Substitutions in an antibody Fv directed at a helix-turn-helix domain protein

The target is a helix-turn-helix domain protein from Acidobacteriaceae: MNLSSVGIPSNTNGQDASVNQSYSLPRDISSRFGRRLRELRQSRNLTQLAMAEQFGIDRSFISDVECGRKSISLPTLEVMALGFKLSLSDILRGI

The starting Fv, numbered sequentially along each chain, is: VH: EVQLVESGGGLVQPGGSLRLSCAASGFTSGLYLMHWVRQAPGKGLEWVAAIYPKLGNTYYADSVKGRFTISADTSKNTAYLQMNSLRAEDTAVYYCSRRDSKYNSFVWGQGTLVTVSS VL: DIQMTQSPSSLSASVGDRVTITCRASQDIDNALAWYQQKPGKAPKLLIYSADKLQSGVPSRFSGSRSGTDFTLTISSLQPEDFATYYCQQKDKSPYTFGQGTKVEIK

A model of the two together, with the target as the first chain:
Amino acid sequence: MNLSSVGIPSNTNGQDASVNQSYSLPRDISSRFGRRLRELRQSRNLTQLAMAEQFGIDRSFISDVECGRKSISLPTLEVMALGFKLSLSDILRGI
Amino acid sequence: EVQLVESGGGLVQPGGSLRLSCAASGFTSGLYLMHWVRQAPGKGLEWVAAIYPKLGNTYYADSVKGRFTISADTSKNTAYLQMNSLRAEDTAVYYCSRRDSKYNSFVWGQGTLVTVSS
Amino acid sequence: DIQMTQSPSSLSASVGDRVTITCRASQDIDNALAWYQQKPGKAPKLLIYSADKLQSGVPSRFSGSRSGTDFTLTISSLQPEDFATYYCQQKDKSPYTFGQGTKVEIK
Repeated sequence: MNLSSVGIPSNTNGQDASVNQSYSLPRDISSRFGRRLRELRQSRNLTQLAMAEQFGIDRSFISDVECGRKSISLPTLEVMALGFKLSLSDILRGI
Repeated sequence: EVQLVESGGGLVQPGGSLRLSCAASGFTSGLYLMHWVRQAPGKGLEWVAAIYPKLGNTYYADSVKGRFTISADTSKNTAYLQMNSLRAEDTAVYYCSRRDSKYNSFVWGQGTLVTVSS
Repeated sequence: DIQMTQSPSSLSASVGDRVTITCRASQDIDNALAWYQQKPGKAPKLLIYSADKLQSGVPSRFSGSRSGTDFTLTISSLQPEDFATYYCQQKDKSPYTFGQGTKVEIK
């Protein structure tokens, strides 16, 4: 048994990735973040309007982000993380 | 015991400048948006500008863009409205307001009068 | 920008009357609508938030409702202290625009 020969995954590490089938476009990061945002908001018993007023973000923007219709900028993500009292890594965990 | 107090209003000539202040006290710490709303004599309410003091994001009504600048000093719990290139139609009582999460309400100051007249 | 069309611009009523004021948004704003009361020389006072929720300390004769983009403030039995000007404000998207106001006067 060669312990040191634990293989390299190679640089081919899934180079298959980019051209392969998983890119059939069913879902994007905006949709995945939108679901996470809804979960965070609901877990704190906040309506979209209450969150909007508390965080200083338009209610319509929160709705659009939760539904995956709009992406979020890093400055706005930082506002959300601070408002939820989470780090940036925590708010994105598992997306 | 939450309170907002506006100051800095007065008489100024067209084309002049004025800086308003909104001092906050008694609020719990946290994220919030501070608003300026104005009311011309005998007229309705008009939203003017808002700032998110902790991160500095700003928003303006079209009627004041490029002439007014909202800012904040979080160490003093104070927001400011710098008004430049003033016009007669800017004559109004200027209110600041913000949310009070304890009572789920919007708190308003008493207002400060700005008169733009030759 | 979202326009808020408020009607009527004024009305005359007697103590005890039921008063209805309407506000229409130019686009969907969900329930992001507030109603304010303002008396001469005073700052506005919040009555209703989220279209139909009564603010703490506001008498229960005030109520709000929504049907699509149409919003209604109702005073079920007008009292002497209710003679004031009333405003709606949308809170859905900046700029956070107000209706033009409704002045409620003694008949």

All structures and changes in binding described here are computed, not measured.

(1) If VH p.Leu55Met is introduced, binding to the target is predicted to stay about the same. In CDR-H2, Leu55 lies against Val79 and Leu82 of a target helix. Methionine keeps Val79 and exchanges Leu82 for Glu78, while VL Asp92 loses a hydrogen bond to target Ser60. This nonpolar patch appears to accept either hydrophobic side chain. The starting design remains the template.

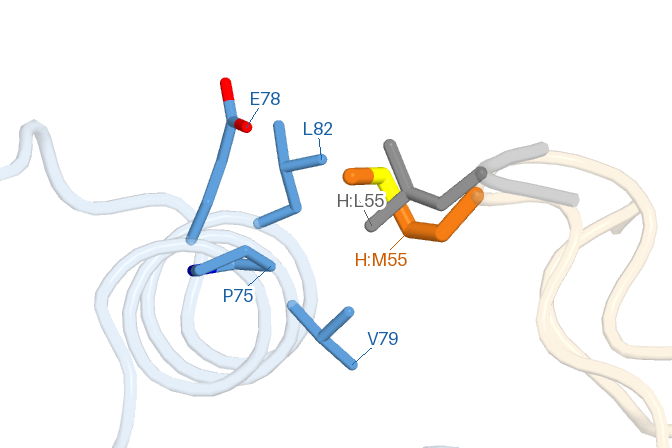
VH p.Leu55Met beside target Pro75, Glu78, Val79 and Leu82, with the old side chain gray, the new one orange and target residues blue. Only one of the repeated predictions is pictured each time, with dashes for its possible hydrogen bonds; some don't hold up in repeat predictions, and the text doesn't count them.

(2) The mutant carrying VL p.Asp30Tyr and p.Ala32Ile is predicted to bind about as tightly as the template. In CDR-L1, Tyr30 still rests against target Arg59 but cannot form the aspartate's salt bridge. The larger Ile32 retains target Leu49 and also reaches Arg59. The pose shifts, and VH gains contacts with target Gly56, Ile57 and Val79 while losing others with Glu53, Phe55 and Leu82. Gains and losses may roughly cancel, and neither substitution is kept.

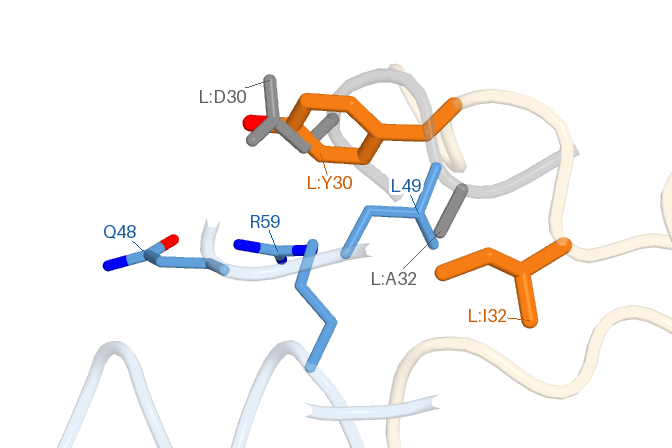
VL p.Ala32Ile and p.Asp30Tyr with target Gln48, Leu49 and Arg59.

(3) VH p.Leu31Asn with VL p.Ser94Gly probably gives looser binding than the template, according to the prediction. In the template, VH Leu31 (CDR-H1) covers target Leu82 and Gly83, and VL Ser94 (CDR-L3) makes a backbone hydrogen bond to target Asp58. The mutant cannot be placed reliably, so its contacts are unknown. Asparagine may be too polar for the helical patch, or glycine may loosen CDR-L3. The template is retained.

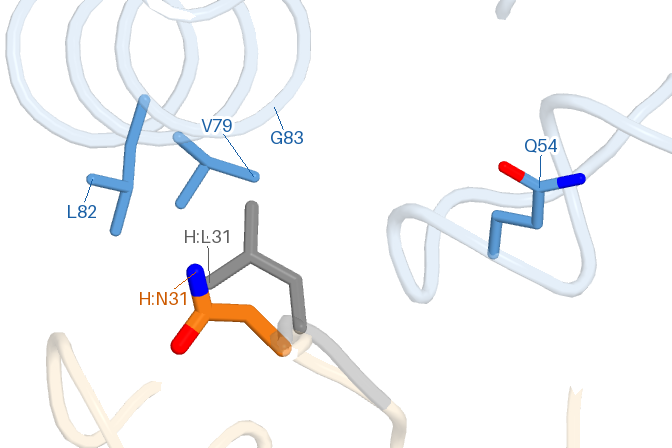
VH p.Leu31Asn with target Gln54, Val79, Leu82 and Gly83.

(4) If VH p.Leu33Ser, p.Tyr52Gln and p.Arg99Tyr are introduced together, binding is predicted to improve greatly. Ser33 in CDR-H1 only grazes target Gly56, which leucine packed against. In CDR-H2, Gln52 replaces the tyrosine's packing on target Phe55 and Val79 with a hydrogen bond to the Phe55 backbone and contact with Gly56. In CDR-H3, Tyr99 keeps the arginine's contact with target Glu53 and extends to Gln54. VH Leu55 loses target Leu82. An amide plausibly suits the exposed backbone where the target helix ends, but the gain belongs to the set as a whole. This mutant becomes the template.

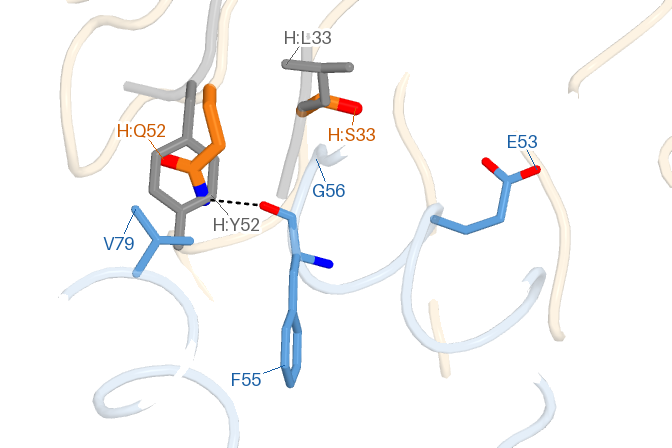
VH p.Tyr52Gln and p.Leu33Ser with target Glu53, Phe55, Gly56 and Val79.

(5) The mutant combining VH p.Gln52Leu with VL p.Ser50Glu and p.Asp92Ser is predicted to bind far less tightly than the template. No dependable pose is obtained. Leucine cannot reproduce the side-chain hydrogen bond of VH Gln52. VL Asp92 in CDR-L3 bonds backbone to backbone with target Arg59 and Ser60 and forms a salt bridge with Arg59, for which serine lacks the charge. Glutamate adds a charge in CDR-L2, where VL Ser50 only skims target Leu49. Any of these could contribute, and none is kept.

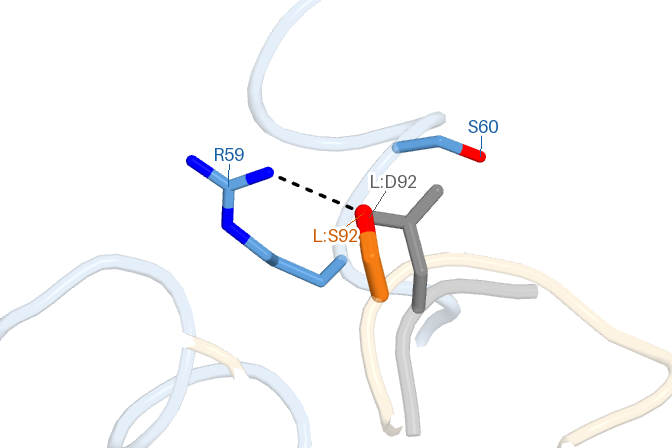
VL p.Asp92Ser with target Arg59 and Ser60.

(6) VH p.Tyr32Phe and p.Phe106Asp with VL p.Asp30Leu are predicted to give looser binding than the template. VH Phe32 preserves contact with target Gln54, and VL Leu30 preserves contact with Arg59. In CDR-H3, however, Asp106 has no stable partner, whereas phenylalanine lay against target Glu53. Repulsion between the carboxylates is a plausible cause, though it is not tested alone. VH Gln52 also moves its hydrogen bond from the backbone of target Phe55 to that of Gln54, and VH Tyr99 loses Gln54. The template is unchanged.

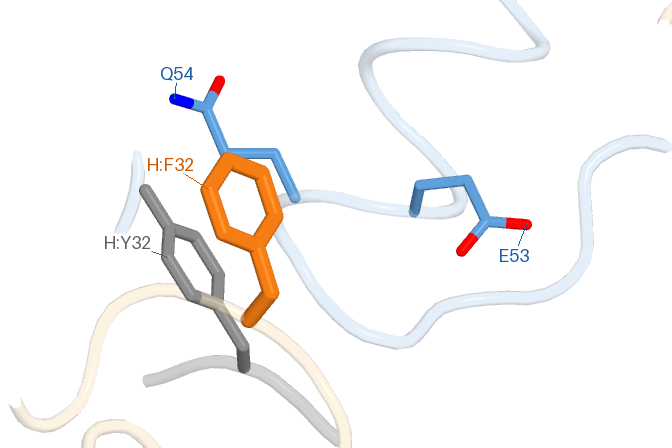
VH p.Tyr32Phe with target Glu53 and Gln54.

(7) If VH p.Tyr99Leu and VL p.Asp30Tyr are introduced, binding is expected to weaken. VH Leu99 still meets target Glu53 and Gln54, and VL Tyr30 still meets Arg59. VH Lys54 even gains a salt bridge to target Glu78, and VH Leu55 reaches Thr76. The contacts therefore do not explain the loss, although leucine may be a poorer neighbor for these polar residues than a ring bearing a polar group. Both substitutions are discarded.

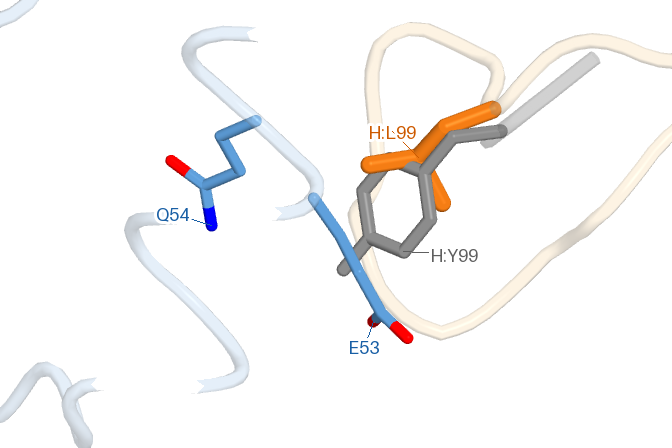
VH p.Tyr99Leu with target Glu53 and Gln54.

(8) The VH p.Gln52Thr mutant is predicted to bind less tightly than the template. Threonine keeps the contact with target Gly56 but loses the hydrogen bond to the Phe55 backbone. Because this is the only substitution, it supports a specific role for glutamine, whose longer side chain probably reaches a backbone group that the threonine hydroxyl cannot. VH Gln52 stays.

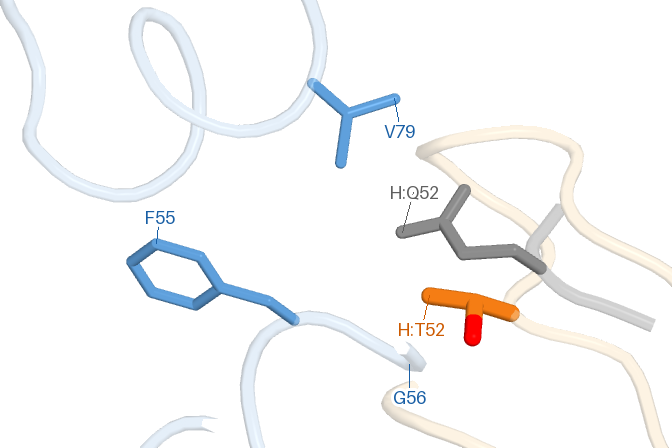
VH p.Gln52Thr with target Phe55, Gly56 and Val79.

(9) VH p.Leu55Met with VL p.Lys91Arg is probably tighter than the template, as modelled. VH Met55 lies on target Val79 as leucine did, and VL Arg91 in CDR-L3 preserves the lysine's salt bridge to target Glu53. The guanidinium group may pair with the carboxylate more favorably. Methionine alone made little difference in mutant 1, which points toward arginine, but that comparison used a different template. Both substitutions are carried forward.

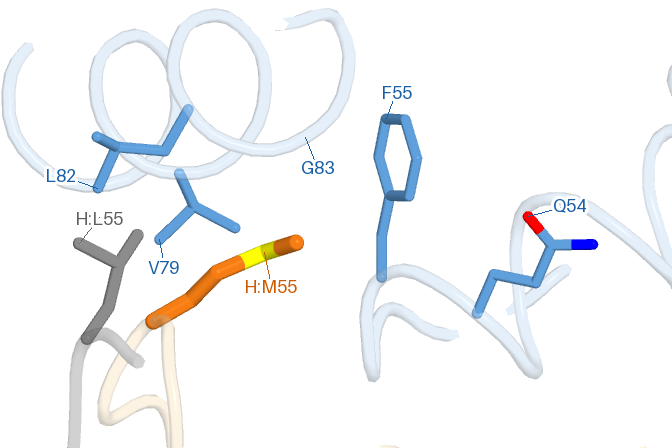
VH p.Leu55Met with target Gln54, Phe55, Val79, Leu82 and Gly83, the old binder superposed on the new pose.

(10) If VH p.Tyr59Phe and VL p.Ser94Asp are introduced, predicted binding weakens sharply. VH Tyr59 in CDR-H2 makes only marginal contact with target Gly56, whereas VL Ser94 hydrogen-bonds to target Asp58 through both backbone and side chain. The mutant has no trustworthy pose. Placing a carboxylate beside Asp58 is the likelier problem, but loss of the tyrosine hydroxyl cannot be excluded. The template is retained.

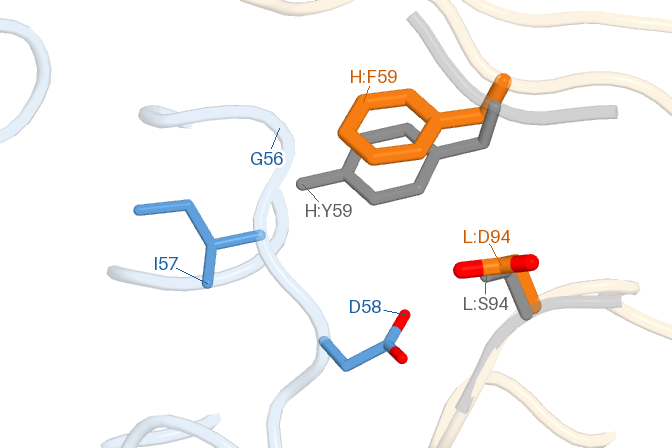
VL p.Ser94Asp and VH p.Tyr59Phe with target Gly56, Ile57 and Asp58.

(11) The VH p.Phe106His mutant is predicted to bind about as tightly as the template. Histidine keeps a ring against target Glu53 and adds a hydrogen bond to it, while VH Met55 gains contact with target Thr76. The new bond may only repay the cost of removing water from a more polar ring. The substitution is not adopted.

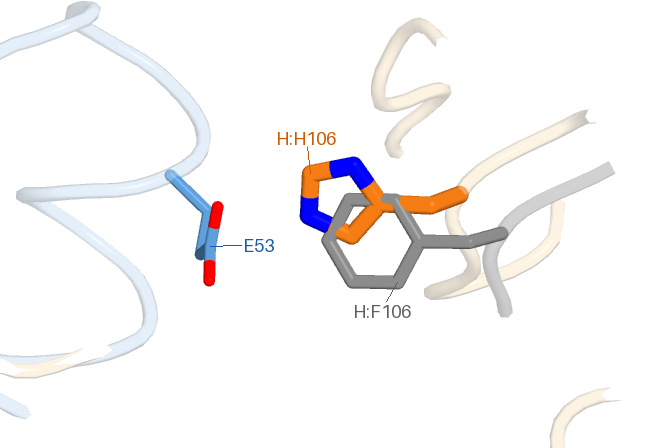
VH p.Phe106His with target Glu53.

(12) VH p.Asn57Asp with VL p.Ile29Trp and p.Lys93Ala is predicted to be much looser than the template. VH Asn57 (CDR-H2) lightly touches target Gly56 and Val79, VL Ile29 (CDR-L1) brushes Arg59, and VL Lys93 (CDR-L3) lies against Asp58. The mutant's placement is too uncertain to give contacts. Removing a positive charge and adding a negative one may disfavor binding near the acidic target loop, and tryptophan may distort CDR-L1. None of these is kept.

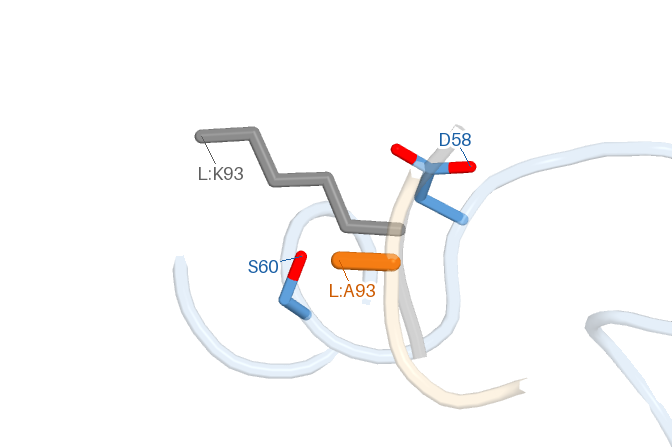
VL p.Lys93Ala with target Asp58 and Ser60.

(13) If VH p.Tyr99His and p.Phe106Tyr are introduced, binding is predicted to improve. His99 keeps the contact with target Glu53, and Tyr106 adds a hydrogen bond to Glu53 while still packing against it. Elsewhere, VH Lys54, VH Met55 and VL Tyr96 gain contacts with target Val79, Thr76 and Asp58, respectively. Polar rings appear to suit this glutamate. Histidine at VH 106 formed a bond to Glu53 without benefit, however, so the bond alone is an incomplete explanation. The pair enters the template.

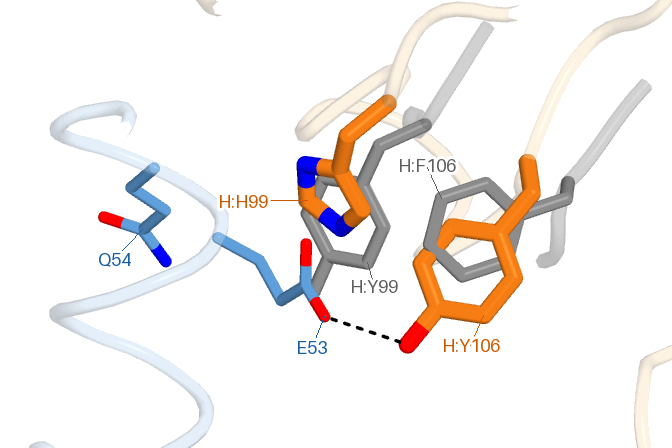
VH p.Tyr99His and p.Phe106Tyr with target Glu53 and Gln54.

(14) The mutant carrying VL p.Arg91Lys and p.Tyr96Asn is predicted to bind less tightly than the template. Lys91 loses the salt bridge to target Glu53 and merely grazes Leu49. Asn96, also in CDR-L3, makes no lasting contact and is probably too short to replace the tyrosine's hydrogen bond and packing with target Asp58. Lysine did reach Glu53 in earlier templates, so its failure here may depend on its neighbors. VL Arg91 and Tyr96 stay.

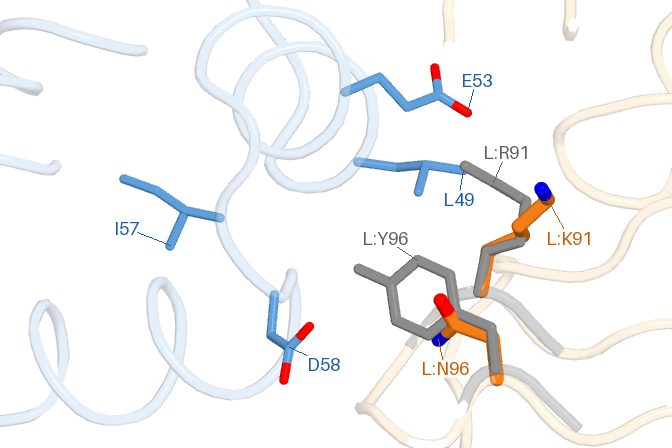
VL p.Arg91Lys and p.Tyr96Asn with target Leu49, Glu53, Ile57 and Asp58.

(15) VH p.Ser33Arg is probably tighter than the template, by prediction. Serine contacts only target Gly56. Arginine hydrogen-bonds to the Gly56 backbone, lies along Gly56 and Ile57, and forms a salt bridge with Asp58. VH His99 also gains a hydrogen bond to the backbone of target Glu53, while VL Tyr96 loses its packing against Asp58 but keeps its hydrogen bond. The gain belongs to this substitution, probably because a long, positive side chain complements both the backbone and the charge of the loop. It is retained.

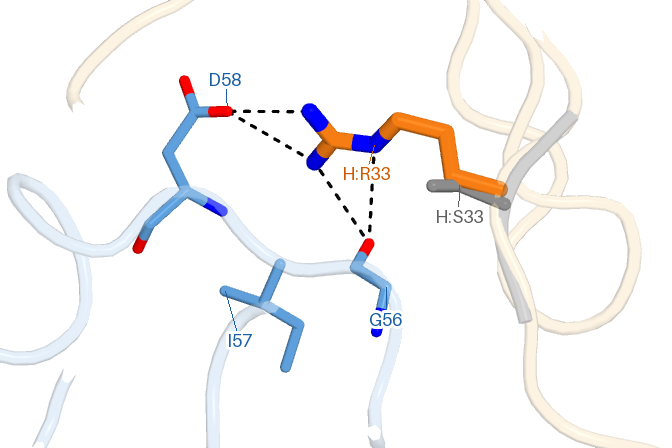
VH p.Ser33Arg with target Gly56, Ile57 and Asp58.

Mutant 15 is the best design overall, with a confidently modelled interface and far better predicted binding than the starting Fv. Relative to the start, it carries VH p.Leu33Arg, p.Tyr52Gln, p.Leu55Met, p.Arg99His and p.Phe106Tyr, and VL p.Lys91Arg.

Its sequence is: VH: EVQLVESGGGLVQPGGSLRLSCAASGFTSGLYRMHWVRQAPGKGLEWVAAIQPKMGNTYYADSVKGRFTISADTSKNTAYLQMNSLRAEDTAVYYCSRHDSKYNSYVWGQGTLVTVSS VL: DIQMTQSPSSLSASVGDRVTITCRASQDIDNALAWYQQKPGKAPKLLIYSADKLQSGVPSRFSGSRSGTDFTLTISSLQPEDFATYYCQQRDKSPYTFGQGTKVEIK

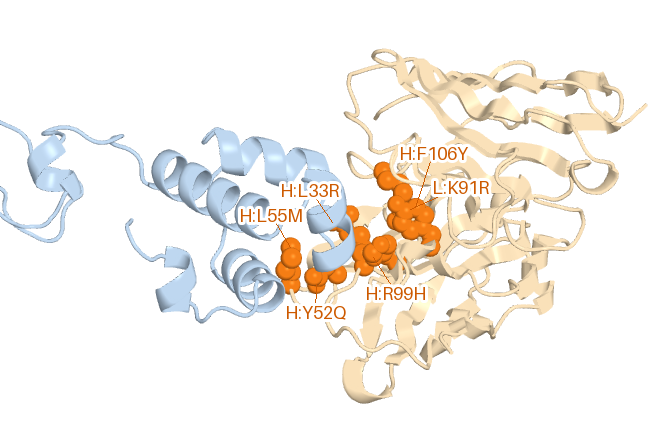
The whole final complex, with the target pale blue, the binder pale orange and side chains that differ from the start as orange spheres.

The predictions favor a binder that surrounds target Glu53 and Asp58 with positive charges and hydrogen-bond donors. Glu53 is met by arginine at VL 91 and polar rings at VH 99 and 106, and Asp58 by arginine at VH 33 and the hydroxyls of VL Ser94 and Tyr96. Glutamine at VH 52 reaches the target Phe55 backbone. Single substitutions directly support VH Arg33 and Gln52, whereas the other preferences rest mainly on combined changes and modelled contacts. VL Asp92 complements target Arg59, and hydrophobic side chains at VH 31 and 55 cover the helix around target Val79, with leucine and methionine comparable at VH 55.

The predictions disfavor shortening VH 52 to threonine. With less certainty, they also argue against acidic side chains at VH 106 or VL 94, where these would face target carboxylates, and against giving up the charge of VL Asp92, the hydrophobicity of VH Leu31 or the reach of VL Tyr96.